# A minibinder against a Pseudomonas DUF4376 protein

The target was a DUF4376 domain-containing protein from Pseudomonas. Its site was largely helical, mixing nonpolar and charged side chains, with a few strand and loop residues alongside.

Target sequence: MTDFVNKASGAVLTPEEFRARFDGLMLPEHPENHQLKGTAADGWAVLELDPKPDDGYTPGPIRQEDGRFIQSWLPPVLTPEQWLGRIAARRYQAEISGTTIDGIPLDTGRDSQGLITGAAVQAIIDPAYSLHWKTSAGFVELTGQQILGVASMVRAHVQACFNREAVLLGAVADGSITAEMLEEGWPV

Starting minibinder, 65 residues: QSFKFNFYLDSDEANQQNIIEQLKKILELPEVSKELLELVDHWKYMSDDNPEMRELSIKVLKKFS

Here is the predicted structure of the unmutated complex.
């Protein structure tokens, strides 16, 4: 059952209110705009609806399109707490998604972060430290200097993820946060 | 053409237990570099589910701050 809208004022009536207001008007169950013209309900139109995307959406502006009046929908407004949760999840996704150094992809998952930082500490304590890394293509020898370099790059990637998160938290506090911002600015 | 270069350490059995032993050794040092403290700060971040690792990381950071 569709509502009705006054073309001049934008006032909306339910079908029950409309029938009560125009009690003597004989209309079909699903009237069309041309059936209102020239009647006591002249100046009113059927209010059509865009498909509602989700239960959380709220009524938006009514637009006119080829003589039709159409109810749009606005997305739900997220609370600060909901934004914080989405930002943290997106940061974690970026943190563990890996990075590329000199054309070589590196695993930045939490286990890999632990392994490389442990090796880096050992390389600091013992400057002659080196080790063989087991890769999917075989073993690679890394010097202590190379170990420190890889650890630095992995930590820089993680720090960049947290730096972006801090920016987005500021945008939540300012009320400027948008869904588009959540997909931007993460390290690659 | 994208692929990941996975690292496998030929080191002690348990990575977190190895970090705990390194933290104990670091506490015995007379001084530590800024770079080493940054690595320990990273371990504090990683230690949510390992109370011993977290406590030792905090202890190192406090001792040398």
């Amino acid at each position: 059952m569709t509502d009705f809208v006054n073309k001049a004022s934008g006032a909306v009536l339910t079908p029950e209110e409309f029938r009560a207001r125009f009690d003597g008007l004989m209309l079909p169950e699903h009237p069309e705009n041309h059936q209102l013209k020239g009647t006591a309900a002249d100046g009113w139109a059927v209010l059509e609806l865009d498909p509602k995307p989700d239960d959380g959406y709220t009524p938006g502006p009514i637009r006119q399109e080829d003589g039709r009046f159409i109810q749009s929908w606005l997305p739900p407004v997220l609370t600060p707490e909901q934004w914080l949760g989405r930002i943290a999840a997106r940061r974690y996704q970026a943190e563990i998604s890996g990075t590329t150094i000199d054309g070589i992809p590196l695993d930045t998952g939490r286990d890999s972060q632990g392994l490389i930082t442990g090796a880096a500490v050992q390389a600091i304590i013992d400057p002659a430290y080196s080790l063989h890394w087991k890769t999917s293509a075989g073993f690679v020898e890394l010097t202590g200097q190379q170990i420190l370099g890889v650890a630095s790059m992995v930590r820089a990637h993680v720090q960049a993820c947290f730096n972006r998160e801090a920016v987005l938290l500021g945008a939540v506090a300012d009320g400027s946060i948008t869904a588009e911002m959540l997909e931007e600015g993460w390290p690659v | 053409q994208s692929f990941k270069f996975n690292f496998y350490l030929d080191s002690d059995e348990a990575n977190q237990q190895n970090i705990i032993e390194q933290l104990k050794k670091i506490l015995e040092l007379p001084e530590v570099s800024k770079e080493l403290l940054e690595l320990v700060d990273h371990w504090k971040y990683m230690s949510d589910d390992n109370p011993e690792m977290r406590e030792l990381s905090i202890k190192v950071l406090k001792k040398f701050s």

All structures and binding effects here were computed, not measured. Each variant was made from, and compared with, the working design, meaning the best one up to that point.

## The end of the binder's second helix

Y45E was flagged for a large predicted loss of affinity. The binder's Tyr45 had hydrogen-bonded to target Glu95 and Arg110 and rested against target Phe162, whereas the variant could not be placed reliably. Glutamate probably suited the nonpolar phenylalanine ring poorly, and Glu95 may have repelled it.

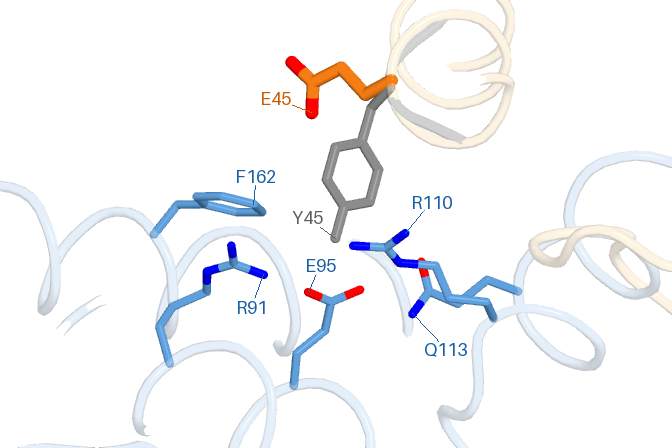
Y45E laid onto the earlier pose, with the old side chain gray, the new one orange, and target residues including Glu95, Arg110 and Phe162 blue. Dashes in these pictures mark polar contacts in a single prediction; the text counts only contacts that most of the models share.

Following M46A, the binder was predicted to bind much more weakly. Its Met46 had lain across target Arg110, Gln113 and Gly114, and no dependable arrangement emerged with alanine. Glycine leaves a hollow on a helix surface, which alanine was probably too short to fill.

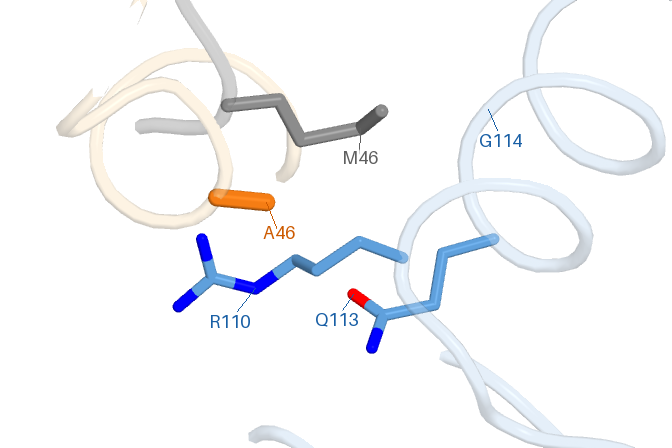
M46A beside target Arg110, Gln113 and Gly114.

Against the target, the W43S form performed far worse in the calculations than the working design. The binder's Trp43 had hydrogen-bonded to target Thr117 while covering both it and Val121. Serine left the binding geometry unresolved, presumably because its small side chain could replace neither the reach nor the broad surface of an indole.

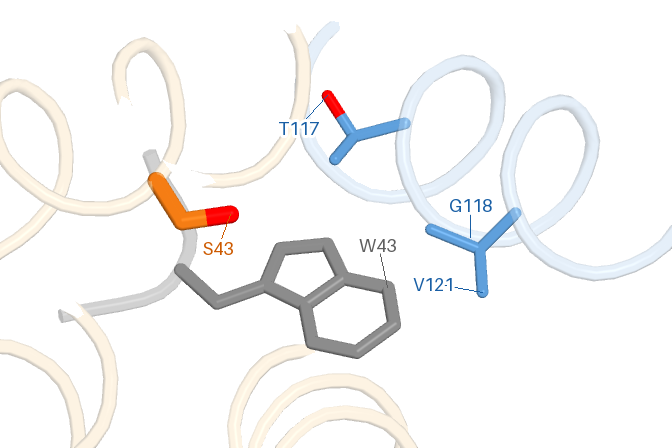
W43S beside target Thr117, Gly118 and Val121.

With M46Y, predicted binding went down. No convincing complex formed to show what replaced methionine's packing against target Arg110, Gln113 and Gly114. Tyrosine cost less than alanine, suggesting that bulk helped but a flexible chain fitted better than a rigid ring. The starting sequence remained the working design.

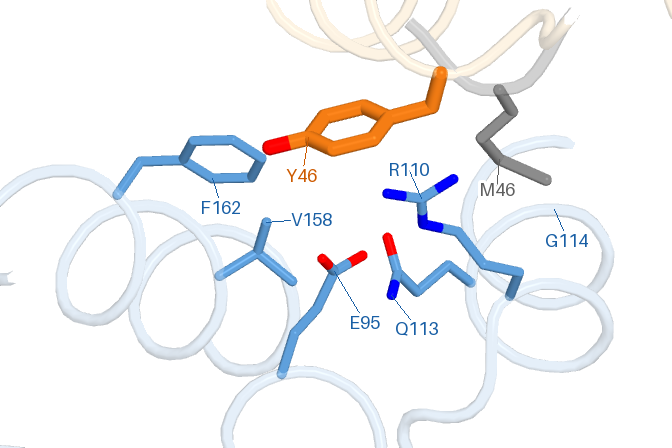
M46Y among target residues including Arg110, Gln113, Gly114 and Phe162.

## The middle of the site and the binder's N-terminal region

For the binder carrying F7P/L39M, modelled association was favored over the working design, and both substitutions were carried forward. The binder's Met39 kept leucine's contacts with target Thr117, Ala120 and Val121 and also reached Ala151 and Arg155. In the binder's loop, Phe7 had touched target Trp133 and Val150, whereas Pro7 met target Phe139. The pose shifted, bringing binder Phe3 and Lys4 against target Trp133. Methionine's reach plausibly helped, but neither substitution was tested alone.

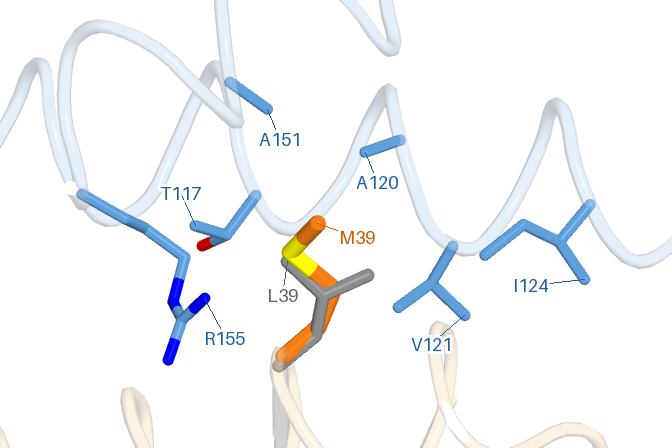
L39M beside target Thr117, Ala120, Val121, Ile124, Ala151 and Arg155.

E38D/M39R was flagged for a steep drop in computed affinity. The binder's Glu38 had formed a salt bridge and a backbone hydrogen bond with target Arg155, next to the patch covered by binder Met39. The variant had no trustworthy placement. Arginine may have brought unwelcome charge onto that mostly nonpolar patch, although the shorter aspartate could also have contributed.

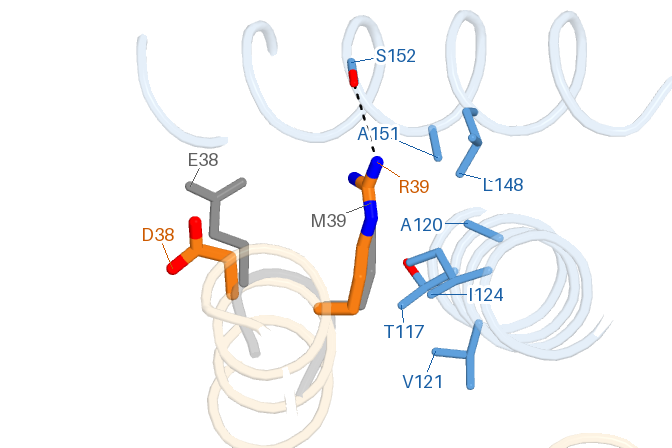
E38D/M39R with target residues including Thr117, Ala120, Val121 and Ala151.

Following F5I, the binder was expected to bind about as strongly as before, and phenylalanine stayed. The binder's Phe5 had nestled against target Ser112, Ile116, Trp133 and Val150, while isoleucine only grazed target His132. Binder Phe3 and Lys4 also let go of target Trp133. The contacts did not explain why these losses cost so little.

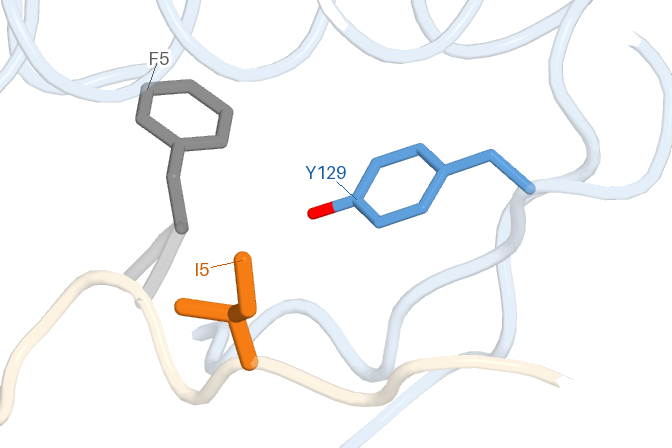
F5I near target Tyr129, with the old binder laid onto the new pose.

The D12S form outperformed the working design in the predictions and replaced it. In the binder's first helix, Asp12 had scarcely met target Asp111, whereas Ser12 hydrogen-bonded to it. Exchanging a like charge for a hydroxyl donor probably accounted for the gain, which came despite a lost backbone hydrogen bond between binder Lys4 and target Trp133.

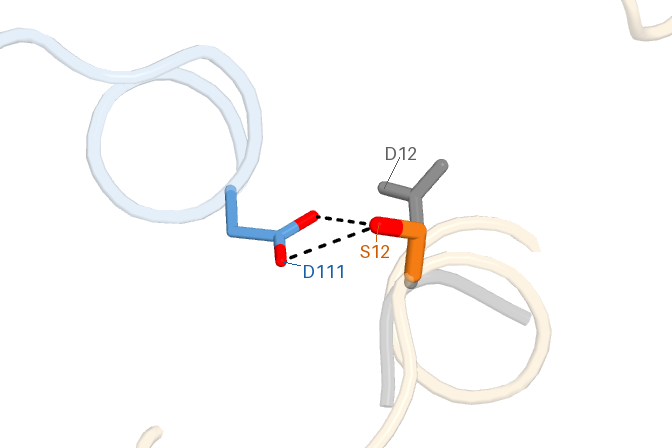
D12S beside target Asp111.

With E38P, computed binding stayed about level, and the substitution was set aside. The salt bridge from binder Glu38 to target Arg155 gave way to a backbone hydrogen bond with the same arginine. That charge pair therefore seemed dispensable, which pointed toward M39R as the likelier cause of the E38D/M39R loss.

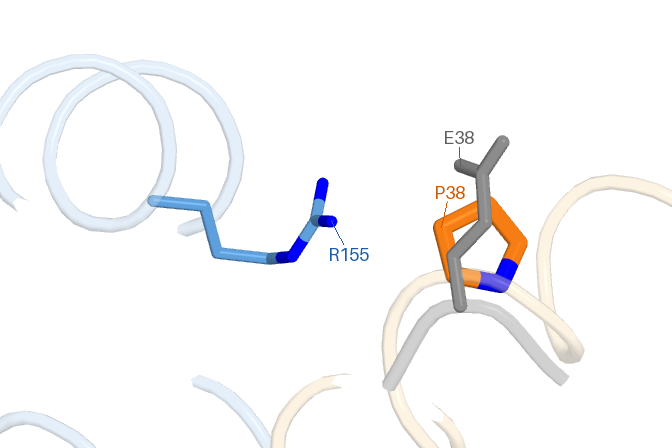
E38P beside target Arg155.

For the binder carrying M39K, predicted association was strongly disfavored relative to the working design. Methionine had spanned target Thr117, Ala120, Val121, Ala151 and Arg155, but lysine yielded no credible complex. Since both side chains are long and flexible, the likely problem was a positive charge on a nonpolar surface beside an arginine.

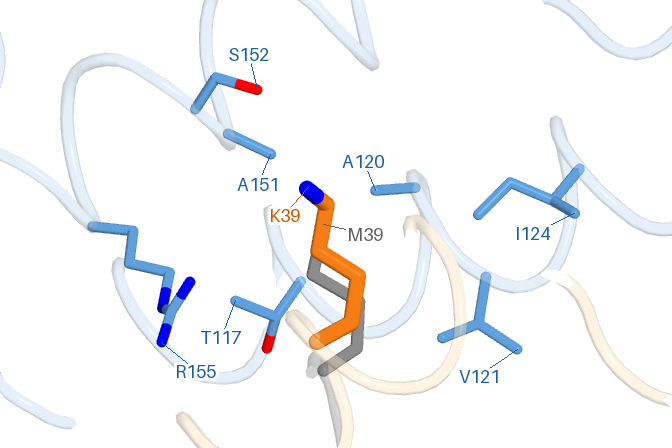
M39K among target residues including Ala120, Val121, Ala151 and Arg155.

Y8V/M39E was flagged for a large loss of modelled affinity. Binder Glu39 formed a salt bridge with target Arg155 and still touched Ala120 and Val121, but lost methionine's contacts with Thr117 and Ala151. Binder Tyr8 had leaned on target Phe139, whereas valine merely brushed target Leu115. The salt bridge may not have repaid the cost of stripping water from glutamate, though the loop substitution could have shared the blame.

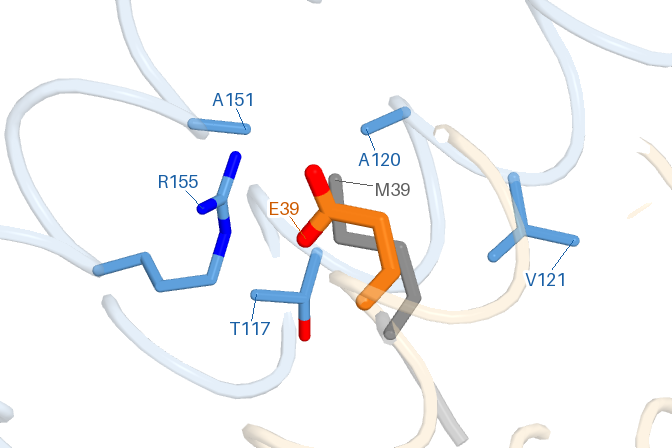
M39E beside target Thr117, Ala120, Val121, Ala151 and Arg155.

Following K4W/P7I, the binder was predicted to bind more weakly. Its Lys4 had skimmed target Gln122, and tryptophan made only glancing contacts with target Asp107, Trp133, Lys134 and Ser136. Binder Ile7 settled against target Leu115, which proline had only grazed, but binder Gln22 lost its packing against target Gly118. Removing proline may have loosened the loop, although the contacts gave no clear cause.

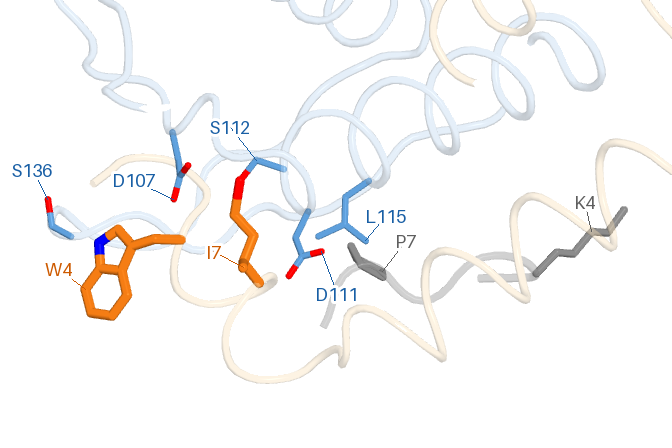
K4W/P7I near target Asp107, Leu115 and Ser136, with the old binder laid onto the new pose.

## Along the binder's first helix

Against the target, the N15I form was computed to perform better than the working design, and it was carried forward. Binder Asn15 had hydrogen-bonded to the backbone of target Asp111 and touched Gly114 and Leu115. Isoleucine gave up the bond and packed against all three, while binder Gln22 lost contact with target Val121. A nonpolar side chain probably suited this leucine-lined surface better, being cheaper to bury than an amide.

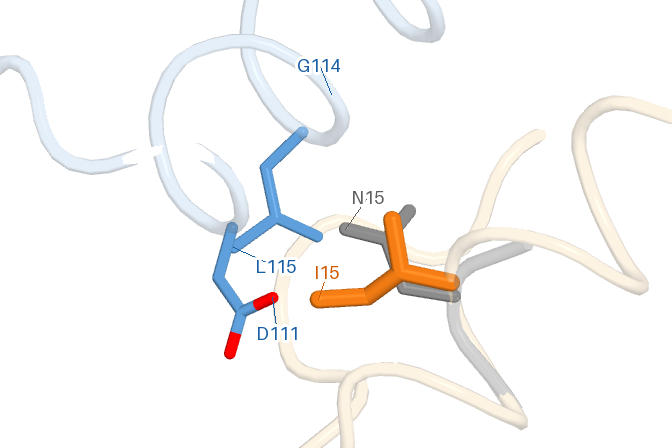
N15I beside target Asp111, Gly114 and Leu115.

With K25F, predicted binding hardly moved, so lysine stayed. Binder Lys25 had made no lasting target contact, whereas phenylalanine reached target Ile125. Binder Phe5 also gained contacts with target Gln122 and Tyr129, and binder Gln22 regained target Val121. Why these additions brought no benefit was unclear.

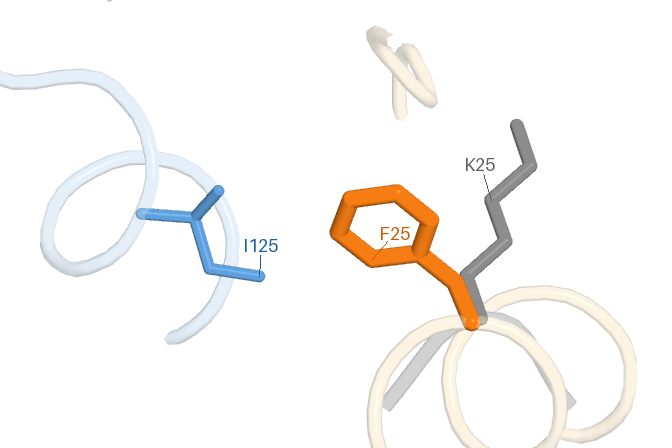
K25F beside target Ile125.

## The aromatic positions of the second helix

For the binder carrying H42F/W43Y, computed association was heavily disfavored relative to the working design. Binder His42 had hydrogen-bonded to target Gln113 and lain against Thr117, Arg155 and Val158, while binder Trp43 had bonded to target Thr117 and covered Val121. The variant's position on the target was uncertain. Aromatic character alone was apparently insufficient, perhaps because ring shape and hydrogen-bond geometry mattered, but the two effects could not be separated.

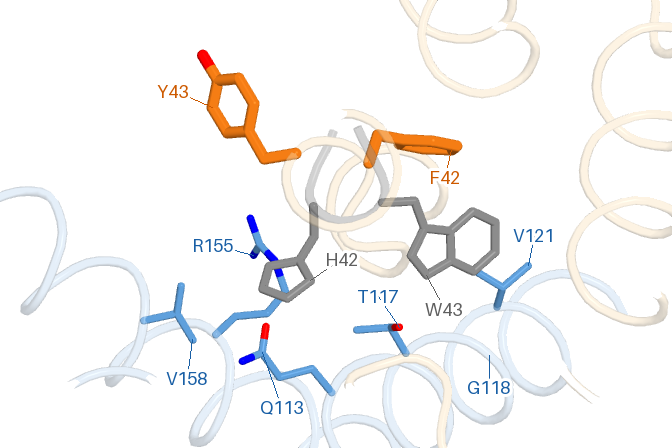
H42F/W43Y laid onto the earlier pose, with target residues including Gln113, Thr117, Val121 and Val158.

Y45L was flagged for a predicted affinity gain and was kept. By this stage binder Tyr45 only brushed target Arg110, whereas leucine sat against target Phe162. Target Arg110 also gained a backbone hydrogen bond with binder Met46 and a salt bridge with binder Asp48. Unlike glutamate, leucine offered a nonpolar partner for the phenylalanine, and its compactness may have let the neighboring residues approach the arginine.

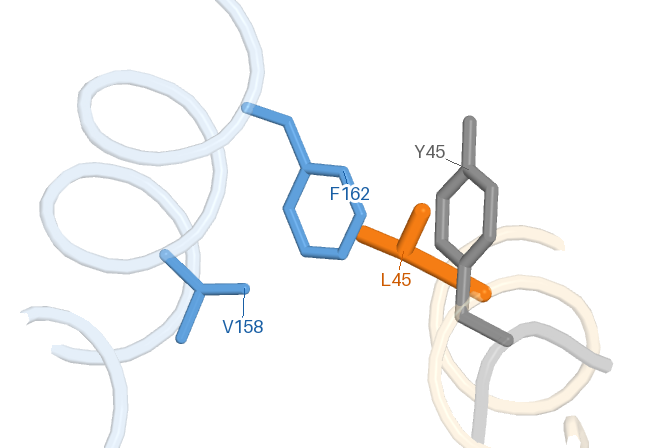
Y45L beside target Val158 and Phe162.

## The interface as a whole

The best design carried F7P/D12S/N15I/L39M/Y45L and was predicted to bind far better than the start.

Final sequence: QSFKFNPYLDSSEAIQQNIIEQLKKILELPEVSKELLEMVDHWKLMSDDNPEMRELSIKVLKKFS

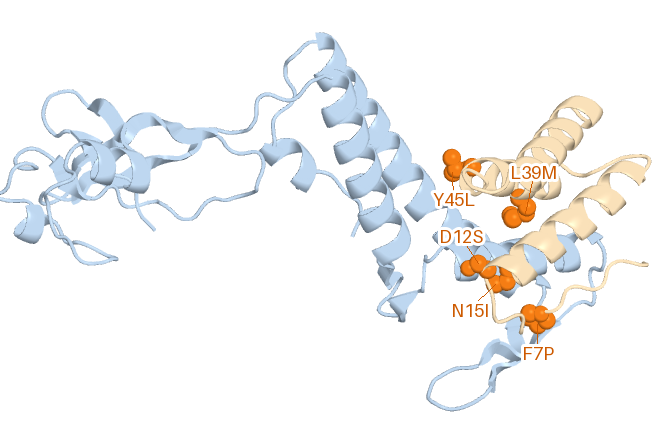
The final complex, with the target pale blue, the binder pale orange, and side chains that differ from the start as orange spheres.

The predictions favored an interface carried by the binder's second helix: Met39 across target Ala120, Val121 and Ala151, His42 and Trp43 hydrogen-bonding to target Gln113 and Thr117, compact Leu45 against target Phe162, and flexible Met46 over target Gly114. On the first helix, they favored a small hydrogen-bond donor at position 12 facing target Asp111 and a nonpolar side chain at 15 facing target Leu115. Binder positions 5, 25 and 38 tolerated the single substitutions tried.

The predictions argued against charge at binder position 39, glutamate at 45, small side chains at 43 or 46, tyrosine at 46, and exchanging the rings at 42 and 43 together.